The starting design was a 94-residue helical minibinder set against an ArsR/SmtB family transcription factor from Ezakiella. No measurements lie behind the structures or binding outcomes described here; all were computed.

Target sequence: MEEKYIFNEDTVYDFVEMLKALADSSRLKIIHALMDGTLCVSDISEKTGLGQSLVSHHLSILRAVRAVKPRREGKNIFYTIDDDHVKDIFVKGMNHVSHK

Starting binder sequence: SIIEELEEITEIFKEELEKIPPDDEEALEELAFIIMDYFMILGNQLKEAKENGDEESAEKIREMYEDLKKKAKEKIKSEELSELFDEFYEEYIQ

Computed backbone of the complex, before any changes:
């Protein structure tokens, strides 16, 4: 894990865009569904209660900010949280609002 | 309606394709995988529309697929990825 960070106009912009992508209840539900591992769209849809087309749309938003990463295996596409930093942000954010 | 939702999502995917820099092959591949999942969703909706005799919706879904496929293939330089798009067309849209 990176203990120090780069702070400039580009990193601030990128971080703001990531926060905007996470500022949505449906997208947070998708992140939550992916916390334990890899899922396909139909599994994400089942876990979140969101329609598959909306899940696909939200996944593209999350991918654009590198929150999730798709991987193809044959005819199937699977999704994971892109890296541990994204998981850490989610967990710490949820713990902050849950535990104060 | 579901058709209006799909039309909006299709246009958003087309806009996302436009935003990807020409040399960002990883971003293009990742978005292409998500679009292939979306093709499966459009294919299932097309099948449902045809089974219900809803030719108006079926035609709109075909147009969404053709537009998105055309836009994606204009950006895709990978022969492998282009072949995957053709394979998904054969499996889901017919």
């Amino acid at each position: 894990m990176e203990e120090k960070y780069i702070f400039n106009e580009d990193t601030v912009y990128d971080f703001v865009e990531m926060l905007k992508a996470l500022a949505d209840s449906s997208r947070l539900k998708i992140i939550h569904a992916l916390m334990d591992g890899t899922l396909c769209v139909s599994d994400i849809s089942e876990k979140t209660g969101l329609g598959q087309s909306l899940v696909s749309h939200h996944l593209s938003i999350l991918r654009a900010v590198r929150a999730v990463k798709p991987r193809r295996e044959g005819k199937n596409i699977f999704y994971t949280i892109d890296d541990d930093h994204v998981k850490d942000i989610f967990v710490k954010g949820m713990n902050h609002v849950s535990h104060k | 309606s579901i058709i209006e939702e799909l039309e909006e999502i299709t246009e958003i995917f087309k806009e996302e394709l436009e935003k990807i820099p020409p040399d960002d092959e990883e971003a293009l591949e990742e978005l292409a995988f998500i679009i292939m999942d979306y093709f499966m969703i459009l294919g299932n909706q097309l099948k449902e529309a045809k089974e219900n005799g809803d030719e108006e919706s079926a035609e709109k879904i075909r147009e969404m697929y053709e537009d998105l496929k055309k836009k994606a293939k204009e950006k895709i330089k990978s022969e492998e990825l282009s072949e995957l798009f053709d394979e998904f067309y054969e499996e889901y849209i017919q």

The binder's first helix lay along the target helix bearing Ser53, His57 and Ser60. Its second helix reached from the target's Gln52 and Ser53 to Arg63 and the strand residues Lys69, Pro70, Ile77 and Tyr79, while its fourth met the target's Arg72 and Lys75. Every mutation below was made in the binder, on the current lead, which at first was the starting design.

## Mutant 1

With aspartate in place of both Glu5 and Phe33, and lysine in place of Ile41, the binder was predicted to bind far worse. Asp5 lost the hydrogen bond to target Ser53, and Lys41 left target Gln52. Asp33 formed a salt bridge with target Arg72, but probably replaced the ring's nonpolar surface poorly beside target Pro70 and Ile77.

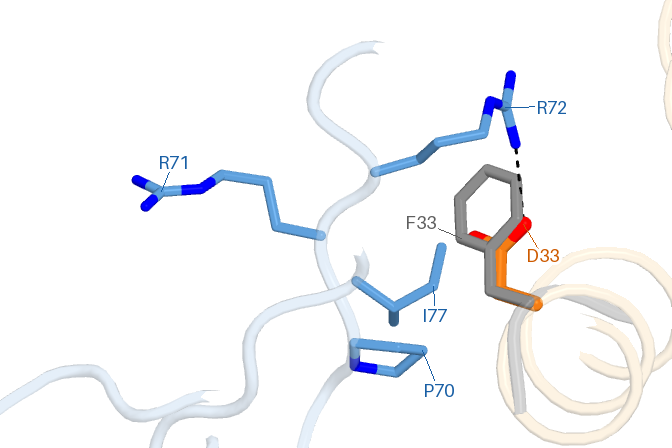
Aspartate in place of Phe33 near target Pro70, Arg72 and Ile77, with the old side chain gray, the new one orange and target residues blue. These views use one predicted model apiece and draw its polar contacts as dashes; the description keeps to bonds found in a majority of the models.

## Mutant 2

Serine in place of Ile12 and glutamine in place of Glu16 raised the predicted affinity. Where isoleucine had only rested against target His57, Ser12 also hydrogen-bonded to it. Gln16 kept the hydrogen bond to target Ser60 and added packing there. Neutral polar groups seemed to suit this polar stretch, and the pair became the current lead.

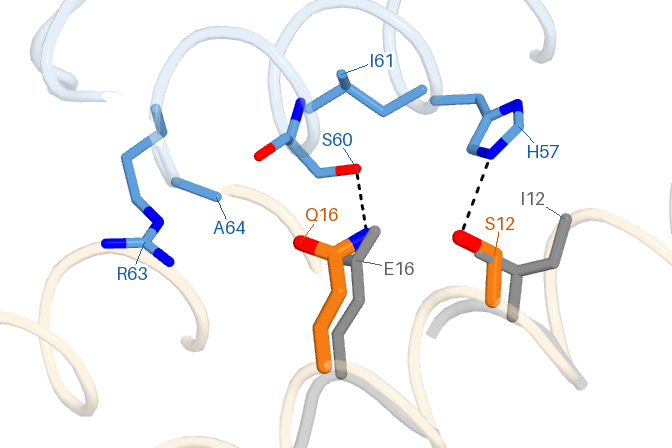
Serine in place of Ile12 and glutamine in place of Glu16, near target His57 and Ser60.

## Mutant 3

Taken together, glutamate in place of Asp37 and histidine in place of Glu87 appeared to disfavor binding in the model. Glu37 still hydrogen-bonded to target Tyr79 but no longer packed against it, suggesting that the extra methylene fitted poorly. His87 gave up a salt bridge to target Lys75, and binder Phe33 slipped off target Pro70.

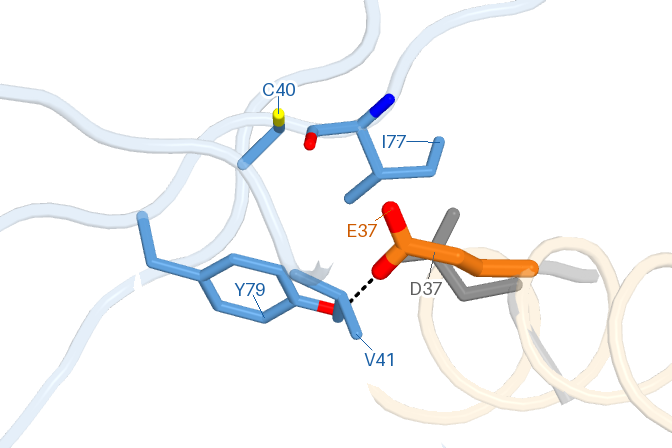
Glutamate in place of Asp37, near target Val41, Ile77 and Tyr79.

## Mutant 4

For asparagine in place of Gln16, valine in place of Ile34 and leucine in place of Ile41, the model gave greatly impaired binding. The shorter Asn16 hardly reached target Ser60, and binder Ser12 lost target His57. Val34, in the second helix, touched target Leu59 but fell short of Arg63 and Pro70. Leu41 kept isoleucine's partners, so the two shortened side chains were the likelier causes.

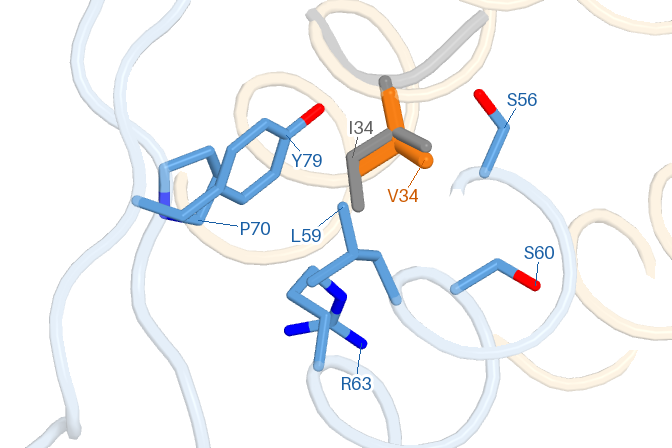
Valine in place of Ile34, near target Leu59, Ser60, Arg63, Pro70 and Tyr79.

## Mutant 5

Tyrosine in place of Leu6, arginine in place of Gln16 and histidine in place of Leu31 brought a probable impairment in predicted binding. Tyr6 gained packing on target Ser53, and Arg16 held target Ser60 while extending to Ile61 and Ala64. His31 remained peripheral. Binder Ser12, however, lost its hold on target His57, which may have outweighed those gains.

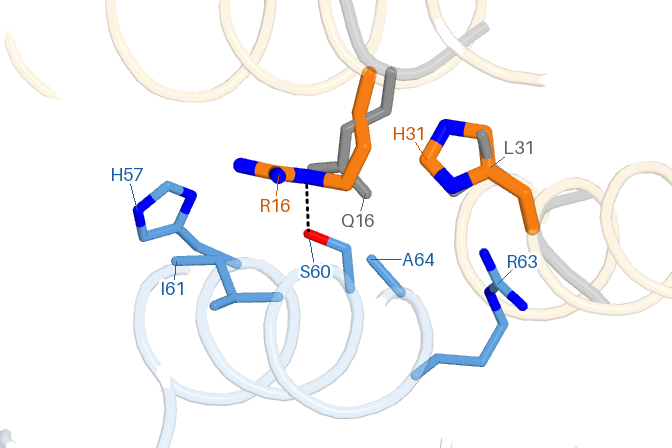
Arginine in place of Gln16 and histidine in place of Leu31, near target Ser60, Ile61, Arg63 and Ala64.

## Mutant 6

Carrying tyrosine in place of Ile20 and leucine in place of Asp37, the modelled complex appeared far less stable than the current lead. The binder could not be placed reliably, so its new contacts were unknown. Leucine cannot make aspartate's hydrogen bond to target Tyr79, a plausible cause, though a bulky ring at loop position 20 may also have mattered.

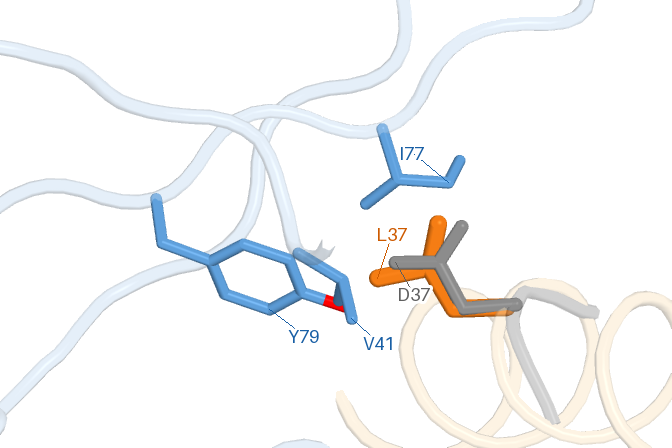
Leucine in place of Asp37, laid onto the earlier design's pose near target Val41, Ile77 and Tyr79.

## Mutant 7

With tyrosine in place of both Phe33 and Glu87, the binder was expected to bind about equally well. Tyr33 covered target Pro70, Arg72 and Ile77 as phenylalanine had, apparently tolerating the added hydroxyl. Tyr87 traded the salt bridge with target Lys75 for packing. Neither mutation was kept.

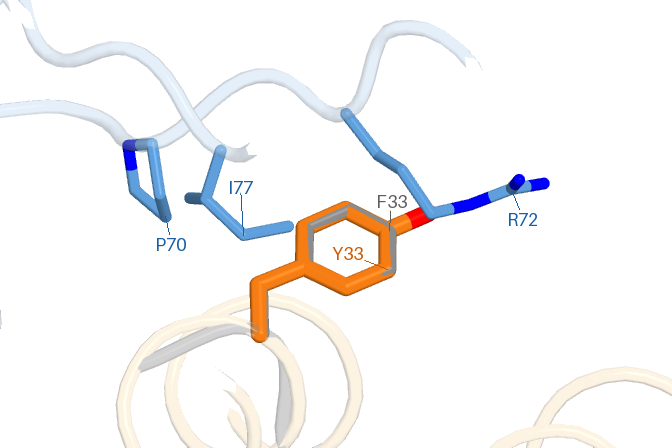
Tyrosine in place of Phe33, near target Pro70, Arg72 and Ile77.

## Mutant 8

Alanine in place of Leu31, threonine in place of Ile34 and aspartate in place of Glu87 lowered the predicted affinity. Position 31 had contributed little contact. The smaller, more polar Thr34 lost target Ser60, and Asp87 no longer reached target Lys75. Binder Glu30 also came near target Asp82, a potentially repulsive pairing.

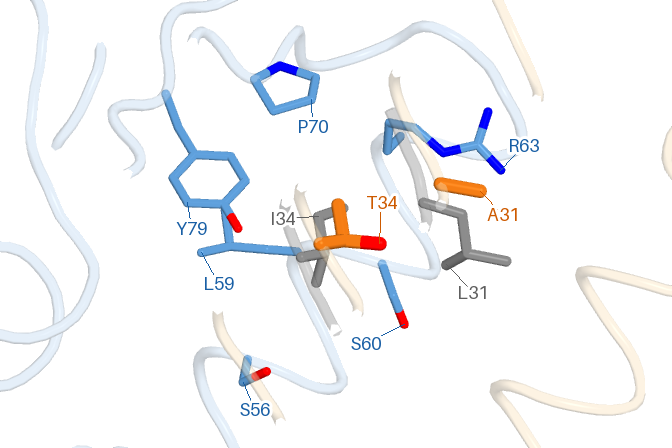
Threonine in place of Ile34 and alanine in place of Leu31, near target Ser60, Arg63, Pro70 and Tyr79.

## Mutant 9

As a pair, methionine in place of Gln16 and proline in place of Glu30 appeared to disfavor modelled binding. Met16 packed against target Ser60 and Ile61 without a hydrogen bond. Pro30 lost the salt bridge to target Arg63 and may have strained the second helix. The binder's links from Ser12 to target His57 and from Glu26 to target Lys69 also disappeared.

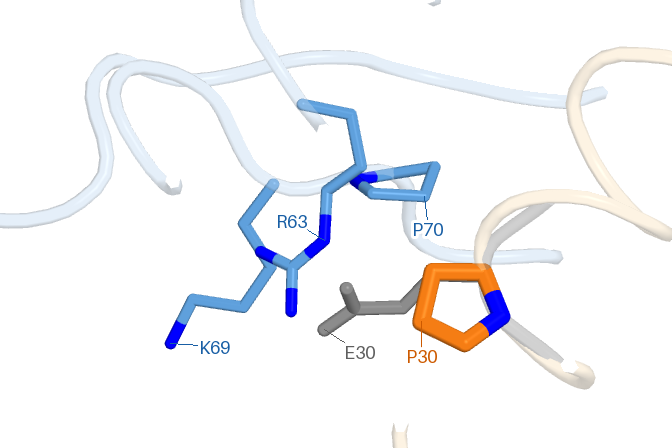
Proline in place of Glu30, near target Arg63, Lys69 and Pro70.

## Mutant 10

The model returned impaired binding for threonine in place of Ser12 and histidine in place of Tyr38. Thr12 preserved both the hydrogen bond and the packing with target His57, while His38, like tyrosine, only grazed target Ser56. The contacts did not explain the decline.

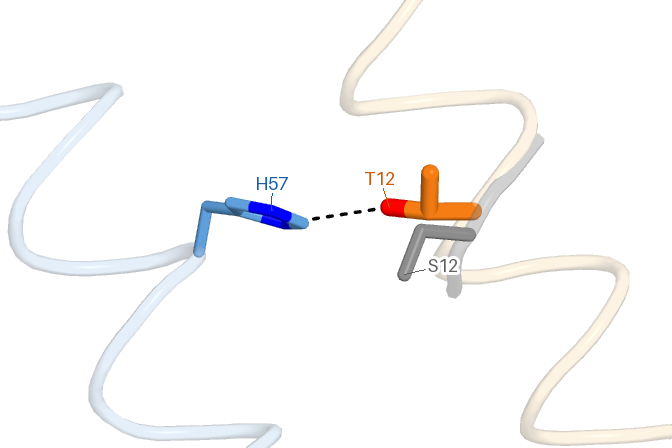
Threonine in place of Ser12, beside target His57.

## Mutant 11

Serine in place of Phe13, alanine in place of Glu30 and leucine in place of Ile41 meant a probable large impairment in computed binding. Ser13 lacked the ring's contact with target Ser60, and neighboring Ser12 came off target His57. Ala30 could not pair with target Arg63, and Leu41 lost target Gln52. Both main helices had thus given up contacts.

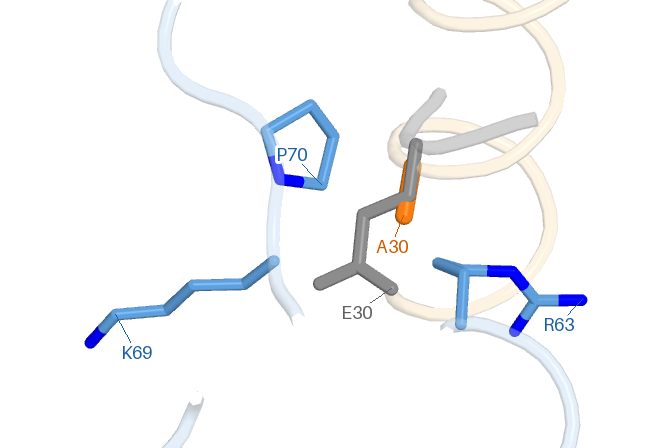
Alanine in place of Glu30, near target Arg63, Lys69 and Pro70.

## Mutant 12

Carrying phenylalanine in place of Ser12, histidine in place of Phe13 and leucine in place of Ala27, the predicted complex appeared much less stable than the current lead. Phe12 left target His57 for Ser60 and Ile61. His13 hydrogen-bonded to target Ser60, but binder Gln16 lost that partner, suggesting crowding around it. Leu27 stayed marginal.

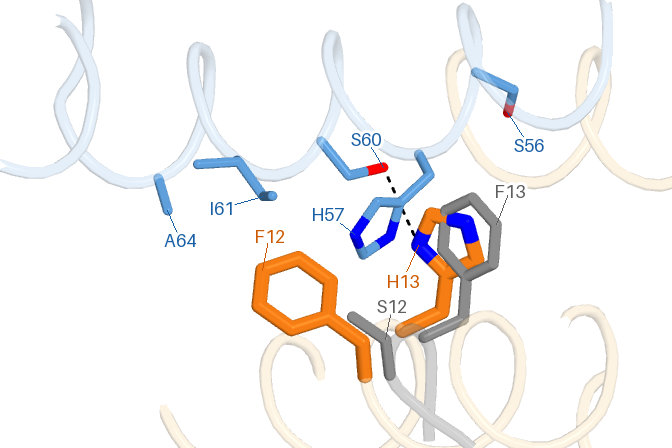
Phenylalanine in place of Ser12 and histidine in place of Phe13, near target His57, Ser60 and Ile61.

## Mutant 13

Given leucine in place of Phe33, asparagine in place of Gln45 and aspartate in place of Glu87, the binder was predicted to bind about as well as before. Leu33 retained the ring's partners and added target Arg71, so aromaticity seemed unnecessary. Position 45 stayed off the interface. Salt bridges from binder position 87 to target Lys75 and from Glu26 to target Lys69 vanished at little apparent net cost. The current lead stood.

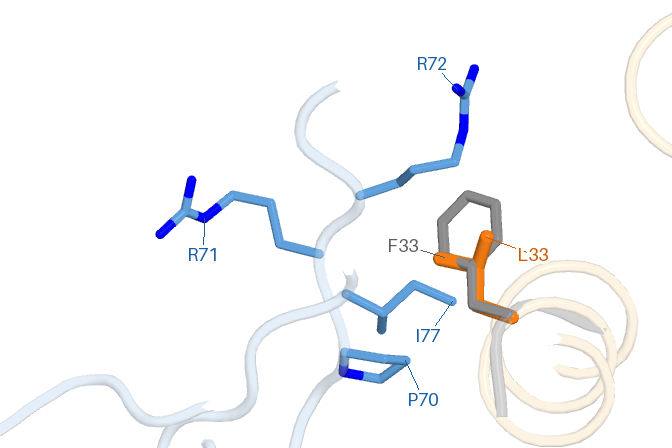
Leucine in place of Phe33, near target Pro70, Arg71, Arg72 and Ile77.

## Mutant 14

Tyrosine in place of Asp37 and asparagine in place of Ile41 sharply lowered the computed affinity. Tyr37 kept target Val41 but lost Ile77 and the hydrogen bond to Tyr79, while Asn41 merely brushed target Gln52 and Ser53. Binder Phe33 and Ile34 both left target Pro70, as though the large ring had displaced the second helix.

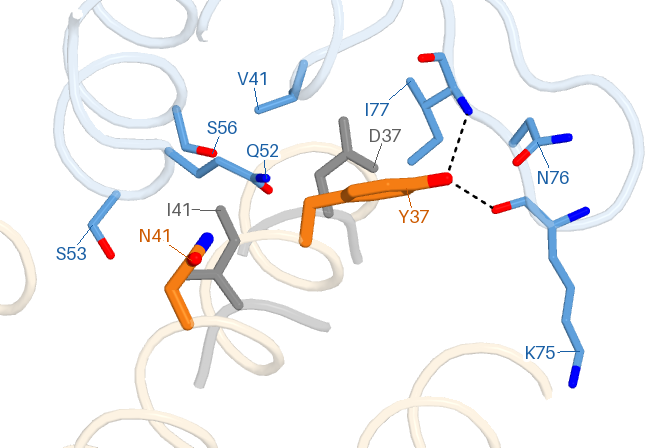
Tyrosine in place of Asp37 and asparagine in place of Ile41, near target Val41, Gln52, Ser53 and Ile77.

## Mutant 15

Together, leucine in place of Ile2, glutamine in place of Leu6 and phenylalanine in place of Tyr65 appeared to favor binding in the model. Gln6 hydrogen-bonded to target Ser53, which leucine had only skimmed, taking over that role from binder Glu5. Binder Phe13 spread onto target Ser56 and His57, and Tyr38 met target Ser53, although Asp37 and Ile41 shed some packing. Leu2 and Phe65 made no lasting target contact, so Gln6 was the likeliest contributor, though it was not tested alone. All three entered the current lead.

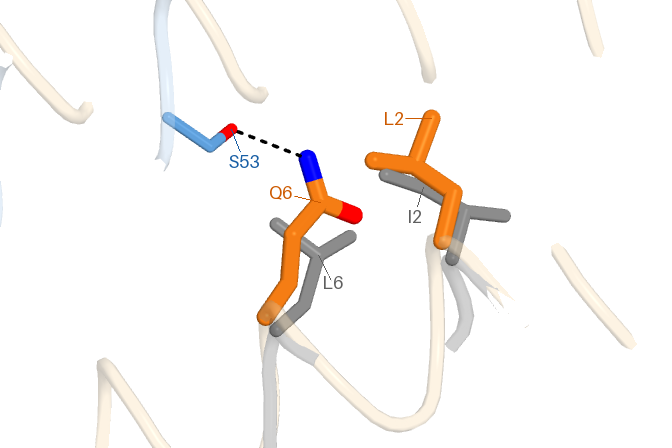
Glutamine in place of Leu6 and leucine in place of Ile2, near target Ser53.

## Mutant 16

Serine in place of Phe33 and asparagine in place of Ile34 gave severely impaired binding in the model. Ser33 lost target Arg72. Asn34 hydrogen-bonded to target Tyr79 but withdrew from Arg63 and Pro70. Even with a new salt bridge from binder Glu80 to target Arg72, polar contacts apparently could not replace the hydrophobic pair.

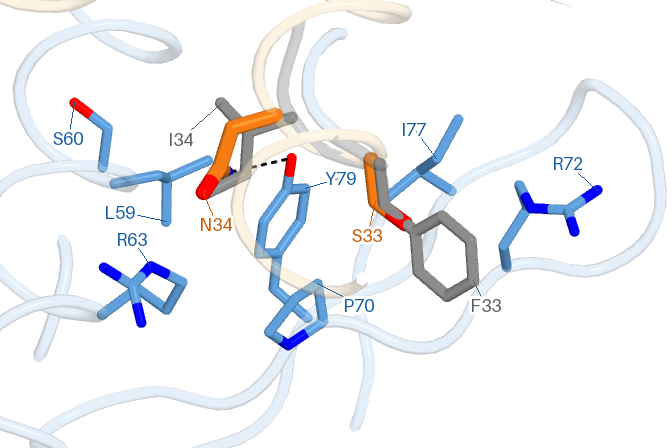
Asparagine in place of Ile34 and serine in place of Phe33, near target Pro70, Arg72, Ile77 and Tyr79.

## Mutant 17

Glutamine in place of Glu26, tryptophan in place of Glu30 and arginine in place of Phe33 amounted to a probable large loss of predicted affinity. Gln26 traded its salt bridge with target Lys69 for a hydrogen bond to Arg66. Trp30 packed against target Arg63 and Lys69 but lacked glutamate's charge pairing, and Arg33 retained only target Pro70. Removing two acids and adding a base likely suited this positive surface badly.

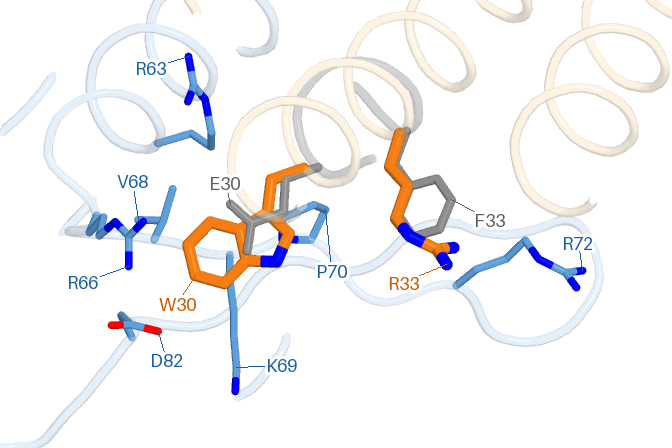
Tryptophan in place of Glu30 and arginine in place of Phe33, near target Arg63, Lys69, Pro70 and Arg72.

## Mutant 18

Carrying asparagine in place of Gln16 and leucine in place of Glu26, the computed complex appeared far less stable than the current lead. Asn16 again fell short of hydrogen-bonding to target Ser60, and binder Phe13 lost target His57. Leu26 forfeited the salt bridge with target Lys69. Since mutant 13 had tolerated losing that bridge, the shortened side chain at position 16 was the stronger suspect.

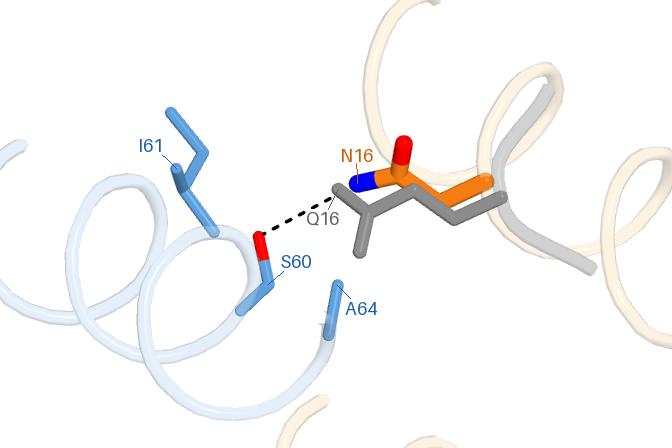
Asparagine in place of Gln16, near target Ser60, Ile61 and Ala64.

## What the predictions favored

The best design was mutant 15, which added Leu2, Gln6 and Phe65 to the Ser12 and Gln16 of mutant 2. It was predicted to bind far better than the starting design, with a confidently modelled interface.

Final binder sequence: SLIEEQEEITESFKEQLEKIPPDDEEALEELAFIIMDYFMILGNQLKEAKENGDEESAEKIREMFEDLKKKAKEKIKSEELSELFDEFYEEYIQ

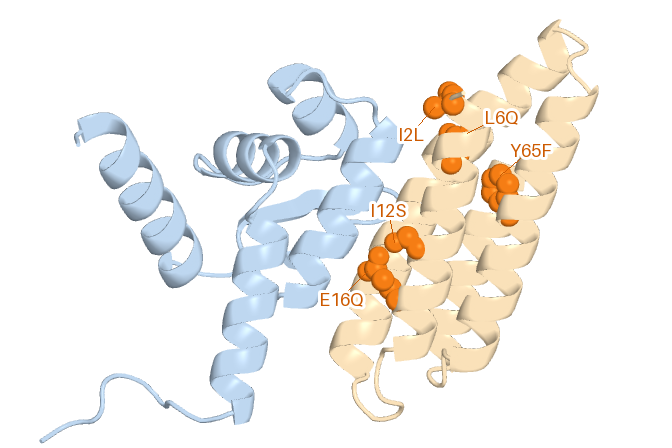
The final complex, with the target pale blue, the binder pale orange and side chains that differ from the start as orange spheres.

Because mutations came in groups, preferences at single positions remained inferences. Along the binder's first helix, the predictions favored neutral hydrogen-bonding side chains of the right reach: Gln6 for target Ser53, Ser12 for His57 and Gln16 for Ser60. Among them, binder Ile9 and Phe13 supplied the packing.

On the second helix, they favored a sizeable hydrophobic side chain at position 33 (phenylalanine, tyrosine or leucine) over target Pro70 and Ile77, with isoleucine at 34 and 41. The short Asp37 suited target Tyr79, and Glu30 complemented target Arg63 and Lys69. The outlying salt bridges from binder Glu26 and Glu87 seemed more dispensable.

The predictions argued against shortening Gln16 or Ile34, adding bulk at binder positions 12 or 37, placing small polar or charged residues at 33, and removing the acid at 30. New contacts generally did not pay when established ones were lost.